The target is an RNA-binding protein from Eubacteriales, or possibly a single domain of it.

Target sequence: MKQARCPQQQRKIQAGAAVKATQGHDRGRLYLVIERDADQVQLCDGAYRPVTKPKAKNIKHLVHVSDLIEASQLIADLNALSCEREKDIYIRRLLKQVAENEK

Starting minibinder, 78 residues: QFYRVEEMAEFPNAKVDLIINKKGRAALALKAGDNYYNANYMSPEEARKLAKRFVKIVKEKGITSPEEIARVFEEVTQ

Backbone model:
């Protein structure tokens, strides 16, 4: 099959990627993927969804925006931070890179 | 503790790590070339077995291409 009609974007939706919601009341919101298991992901943005309250979504309701960081490096960086507030600040800084690049 | 990471193997064109979540389940993470691949979460014992099988195949067949390494990873972990 020369053309995939299913989103090739879904294969890129991995921990460390930035994604946008395409469905639900949070449509258009930017998230960092913290974990992916099959078609389910755990998402944080460091504000609406802090690291302590990730949002679960199916990848079919997401679109890939960019790769921000390797999954193992993300975990290492977050583990080096002593508290949840610091982790949320870090996540917000990562996601800001996406917004700045879109300008 | 947040998530944990254990390095399982490194090759010239690829690295496979074990990521352990808060519930103690494990997923294999492969970086091959500039691309990232993850397996589904499973028991740490199963993940280690799959990682060893993956490494054995890559080394025994002398596979160095990132695309071929990724294909083996997907076949082993599906």
């Amino acid at each position: 099959m020369k053309q995939a009609r299913c989103p090739q974007q879904q294969r890129k939706i991995q921990a460390g990627a930035a994604v946008k919601a395409t469905q639900g009341h949070d449509r258009g919101r930017l998230y960092l993927v913290i974990e992916r298991d099959a078609d389910q992901v755990q998402l944080c943005d460091g504000a609406y969804r802090p690291v302590t309250k990730p949002k679960a979504k199916n990848i079919k309701h997401l679109v890939h925006v960019s790769d921000l960081i390797e999954a193992s490096q993300l975990i290492a960086d977050l583990n080096a931070l002593s508290c949840e507030r610091e982790k949320d600040i870090y996540i917000r800084r990562l996601l800001k890179q996406v917004a700045e690049n879109e300008k | 503790q947040f998530y944990r990471v254990e390095e399982m193997a490194e090759f010239p064109n690829a690295k496979v790590d074990l990521i352990i979540n808060k519930k103690g389940r494990a997923a294999l993470a492969l970086k091959a070339g500039d691309n990232y691949y993850n397996a589904n979460y499973m028991s740490p014992e199963e993940a280690r077995k799959l990682a060893k099988r993956f490494v054995k195949i890559v080394k025994e067949k002398g596979i160095t291409s990132p695309e071929e390494i990724a294909r083996v990873f997907e076949e082993v972990t599906q």

The site on the target combines a largely nonpolar helical face (A71, S72, I75, A76, L78, N79) with a highly charged strand (I34, E35, R36, D37). Target K87 and loop residues including Q14, A38, V51 and E70 complete it. All structures and changes in binding below are computed, not measured. The starting design, which has no reliably modelled binding mode, is the first incumbent, meaning the best design so far and the parent of the next variant.

Y3E+D17A+K31M shows a decline in predicted affinity from the incumbent. It replaces an aromatic loop residue with an acid and removes charges from binder strands 2 and 3. Neither design can be placed reliably on the target, so contacts cannot explain the result.

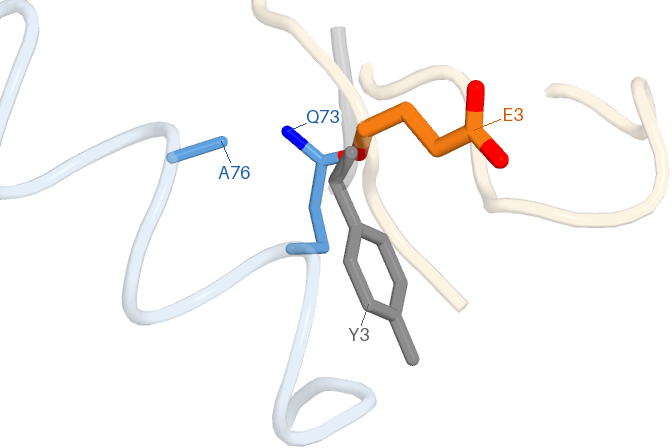
Y3E near target Q73 and A76, with the old side chain gray, the new one orange and target residues blue. The close-ups each come from a single predicted structure, whose polar contacts are dashed; a bond that most other predictions lack is treated as absent in the text.

With Y3E+D17M+N38H, predicted binding moves downward. The binding mode remains unresolved. Both variants so far share Y3E, which casts suspicion on losing that ring without isolating it.

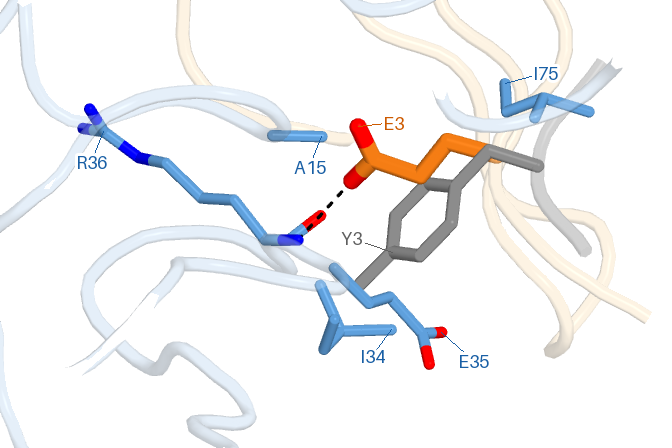
Y3E near target I34, E35, R36 and I75.

N38Q improves predicted binding and is carried forward. A defined complex emerges, in which Q38 on binder strand 4 hydrogen-bonds to the backbone of target R36. Glutamine keeps the amide of asparagine and adds a methylene, which plausibly supplies the reach needed.

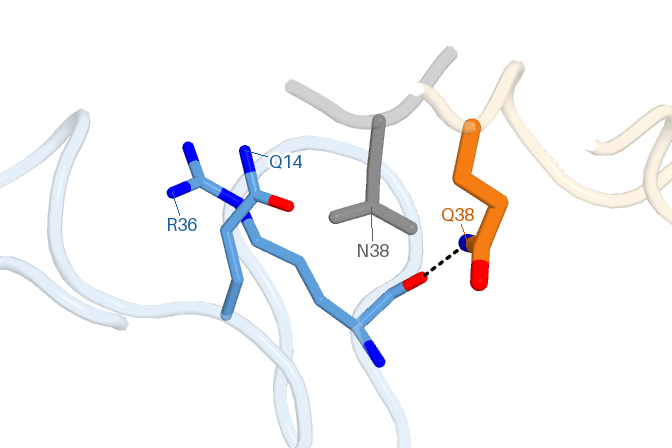
N38Q with target Q14 and R36.

For modelled binding, Y36F is beneficial, and it is kept. On binder strand 4, Y36 lay against target A71 and S72. F36 instead meets target D67, I69 and E70, and its backbone bonds to target Q14. The binder repositions, bringing its Y3 and V5 onto target I75 while its F2 and I19 lose contacts. Removing the hydroxyl may therefore help by changing how the whole binder sits.

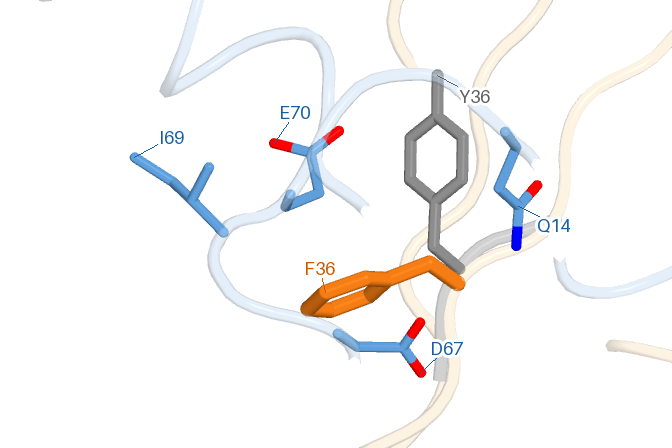
Y36F with target Q14, D67, I69 and E70.

Against the incumbent, Y3F is predicted to lose heavily. Binder loop residue Y3 rests against target I34, E35 and I75 and hydrogen-bonds to E35. Phenylalanine lacks only the hydroxyl, yet the complex becomes undefined, suggesting that this bond anchors the loop.

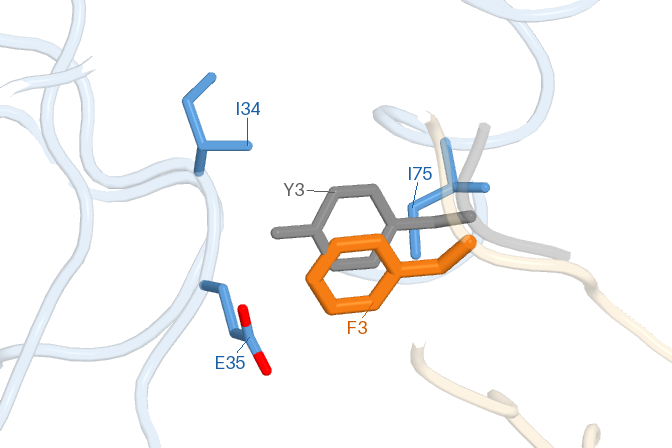
Y3F with target I34, E35 and I75.

I19E+Y37D+E74L brings a large decline in computed affinity. Binder I19, on strand 2, contacts target A71, whereas binder Y37 and E74 only graze the target. A carboxylate facing the nonpolar helix is a plausible cause, but the variant has no dependable placement and the three effects cannot be separated.

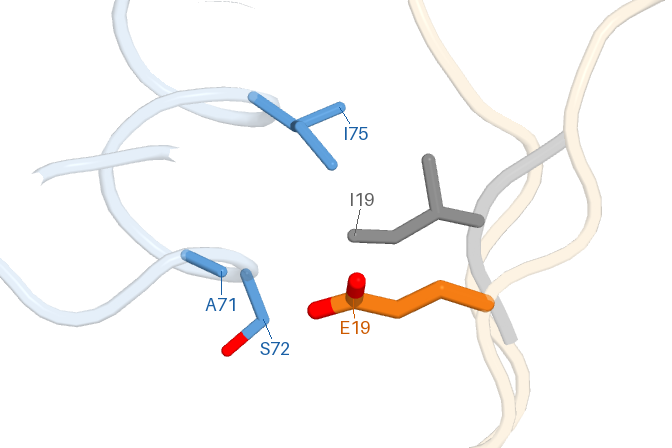
I19E with target A71, S72 and I75.

For D17E+A29Y+F36Y, the predicted direction of binding is downward. Binder E17 keeps a hydrogen bond to target S72, and binder Y29 gains contact with target A71. However, the restored tyrosine at 36 lacks the contacts with target D67 and I69, and as the binder shifts, its K15 loses bonds to target E70 and S72. Reversing the helpful Y36F may account for the loss.

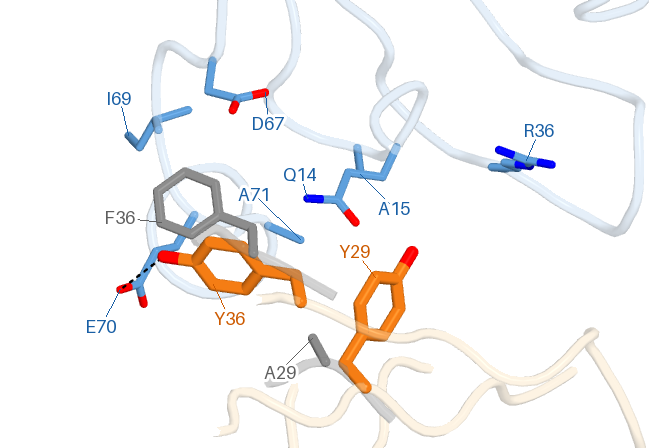
F36Y and A29Y with target Q14, D67, I69, E70 and A71.

V5Q has essentially no effect on predicted binding and is not adopted. On binder strand 1, glutamine preserves valine's contacts with target S72 and I75 and extends to A76, but its amide forms no hydrogen bond with the target.

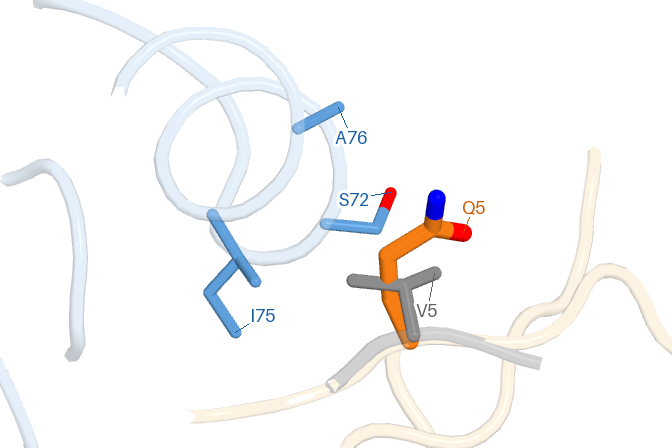
V5Q with target S72, I75 and A76.

F2Y+A29Y+A39S is beneficial for computed binding and becomes the incumbent. Binder loop residue Y2 retains contact with target V51 and L78, adds K87, and hydrogen-bonds to the V51 backbone, while its own backbone bonds to target N79. On binder strand 3, Y29 reaches target A71 and I75, where alanine had no consistent contact. The binder shifts, and its N21 meets target E35. Binder residue 39 stays out of contact, so the tyrosines are the likelier contributors, although neither is isolated.

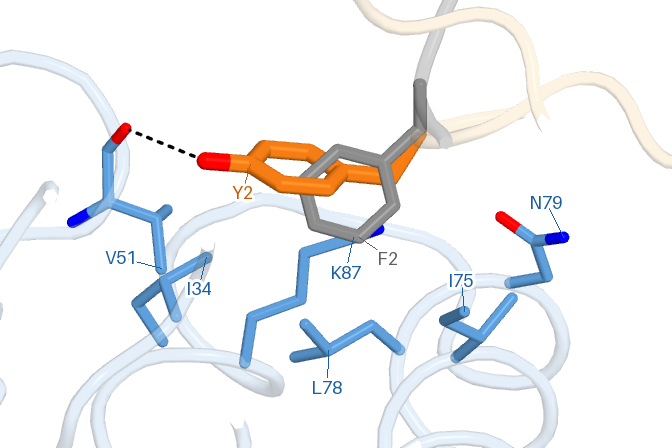
F2Y with target V51, L78, N79 and K87.

Against this incumbent, V5Q is expected to win on binding, and it is kept. Binder V5 now only brushes the target helix, whereas Q5 hydrogen-bonds to the backbones of target S72 and A76 and lies against I75. These bonds appear to outweigh two that binder Y2 and Y3 lose. The previously neutral mutation probably pays because the shifted binder presents its amide differently.

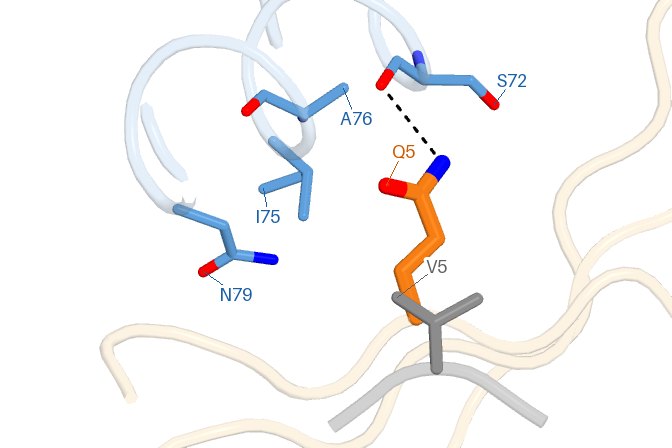
V5Q with target S72, I75, A76 and N79.

Y2H produces a steep decline in predicted affinity. Binder Y2 spans target I34, V51, L78 and K87, while the smaller, more polar histidine touches only N79. Binder Q5 also loses its bond to target S72. This mostly hydrophobic patch seems to need a larger ring.

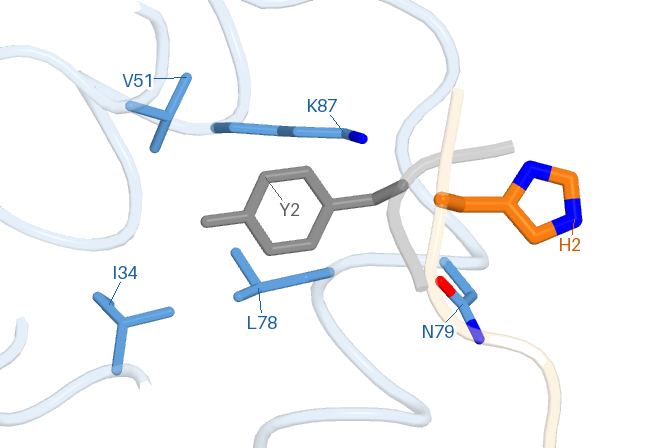
Y2H with target I34, V51, L78, N79 and K87.

D17F+Y29F+Q38T sends modelled binding sharply downward, with no well-defined complex. The short, branched threonine probably cannot reproduce binder Q38's bond to target R36. The added bulk near target S72 and the missing hydroxyl near target A71 could also contribute.

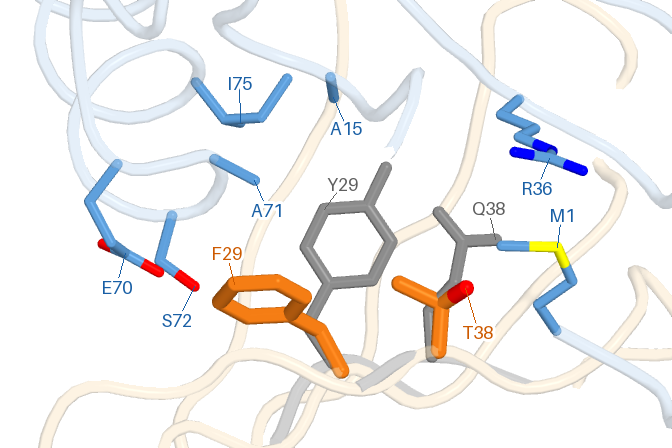
Y29F and Q38T with target R36, A71, S72 and I75.

Q78H leaves predicted binding about unchanged, and the incumbent stays. Neither side chain at the binder's C-terminus engages the target consistently, which fits the neutral result.

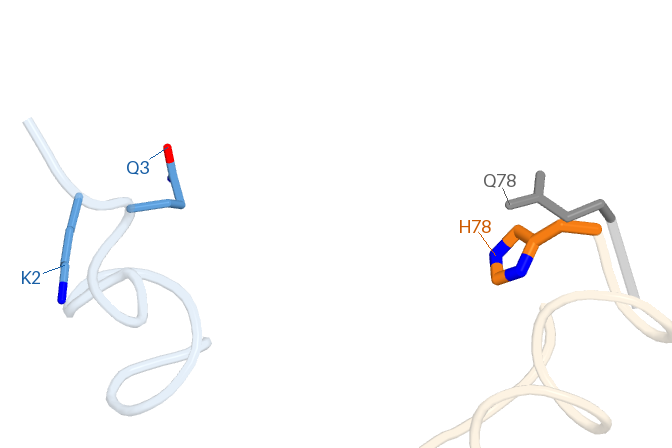
Q78H with target K2 and Q3.

For computed binding, Y3F+Q5K+F36Y is strongly detrimental. Binder F3 still contacts target I75 but cannot donate the hydroxyl bond to E35. Binder K5 loses glutamine's bonds to the target helix, and binder Y36 loses contact with target Q14. New contacts elsewhere, including a bond from binder Y41 to target E35, evidently do not compensate. Earlier single mutations disfavor both F3 and Y36, so the share due to lysine is uncertain.

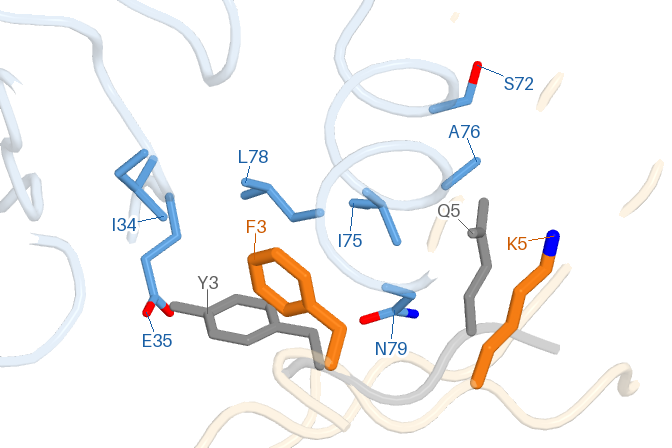
Y3F and Q5K with target E35, S72, I75 and A76.

Against the incumbent, Q5H+N40D+Y41Q is predicted to lose by a wide margin. Binder H5 touches target S72 without glutamine's hydrogen bonds. In the binder loop after strand 4, D40 loses the bond to the backbone of target A38, while Q41 loses contact with target E35 and a backbone bond to D37. Adding negative charge near these acidic residues may compound the losses.

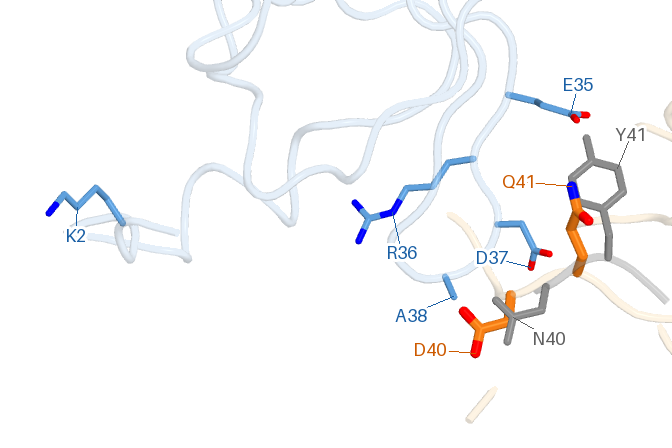
Y41Q and N40D with target E35, D37 and A38.

D17E gives an improvement in predicted affinity and is carried forward. On binder strand 2, aspartate scarcely reaches target S72, whereas glutamate hydrogen-bonds to it. The charge is unchanged, so length is the likely reason. Its earlier appearance in a losing combination shows that a grouped result is a poor verdict on any one mutation.

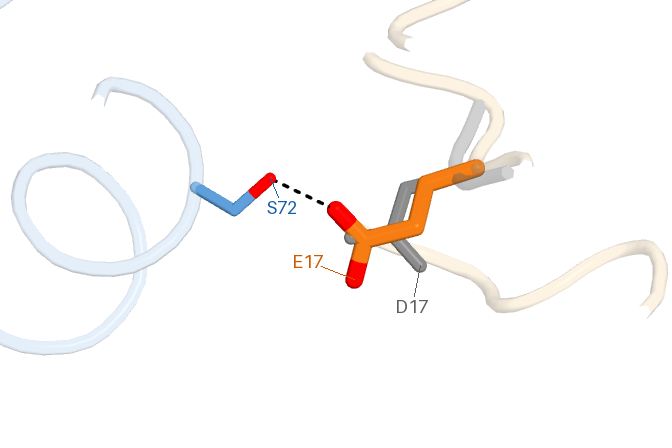
D17E with target S72.

Q5L+K31A+F36W greatly weakens modelled binding. Leucine cannot make binder Q5's bonds to the target helix, and alanine removes the salt bridge from binder strand 3 to target E70. The bulkier W36 adds contact with target E70, but the binder shifts and its N40 leaves target A38. Any of these changes could contribute.

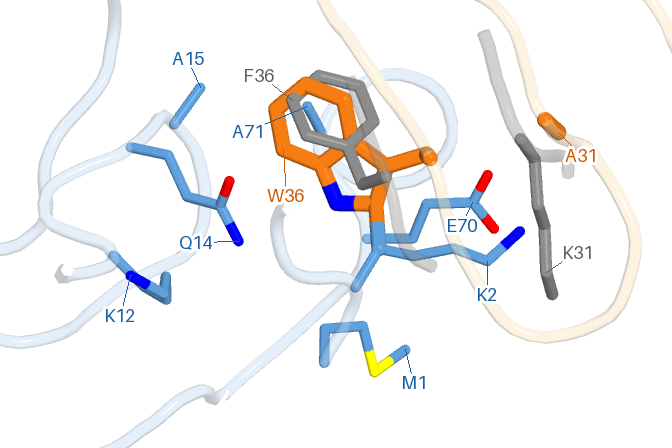
F36W and K31A with target Q14, E70 and A71.

For predicted binding, K31G is roughly neutral, and the incumbent stays. Glycine gives up both the packing and the salt bridge with target E70, perhaps cheaply because water competes for such charge pairs. This suggests that Q5L, F36W or both mattered more than K31A in the preceding variant.

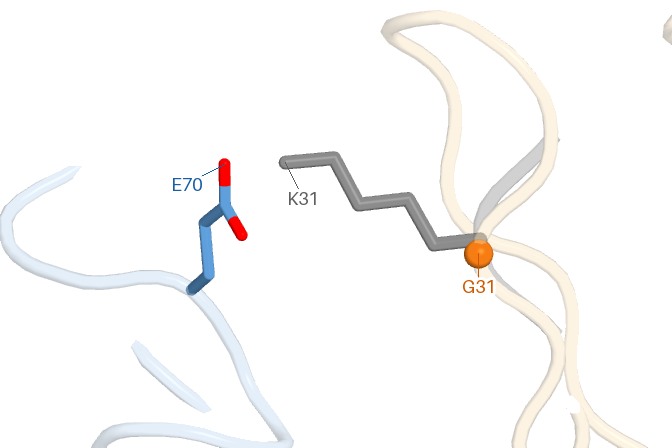
K31G with target E70.

The best design overall is F2Y+V5Q+D17E+A29Y+Y36F+N38Q+A39S. It has a confidently modelled interface and is predicted to bind far better than the starting design.

Final sequence: QYYRQEEMAEFPNAKVELIINKKGRAALYLKAGDNFYQSNYMSPEEARKLAKRFVKIVKEKGITSPEEIARVFEEVTQ

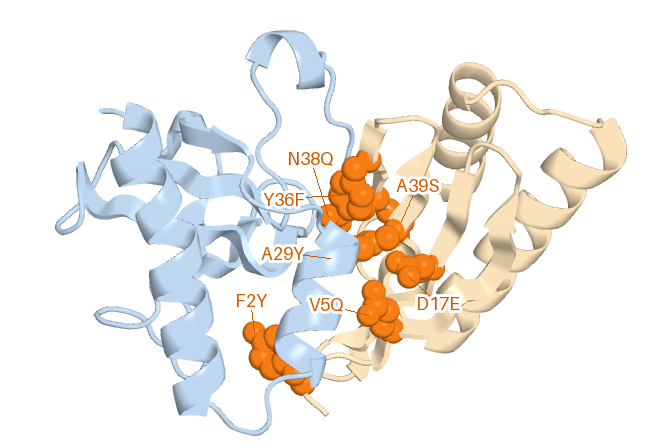
The final complex, with the target pale blue, the binder pale orange and side chains that differ from the start as orange spheres.

The predictions favor a binder that covers this target's nonpolar surface with aromatic rings and surrounds them with hydrogen bonds of adequate reach. Binder position 2 suits a large ring against target I34, L78 and K87, and position 3 needs tyrosine, whose hydroxyl bonds to target E35. Binder position 36 prefers phenylalanine beside target Q14 and A71. The favored polar residues are binder Q5 and Q38, which bond to the backbone of the target helix and strand respectively, and binder E17, which reaches target S72. Binder N21, Y29, N40 and Y41 extend the interface, although their individual contributions are untested, while K31 and Q78 appear tolerant of change.

The predictions argue against histidine at binder position 2, removing the hydroxyl at 3, adding one at 36, and shortening the side chains at 17 or 38. With less certainty, because the mutations come in groups, they also disfavor lysine, histidine or leucine at binder position 5 and new acids at 19 or 40.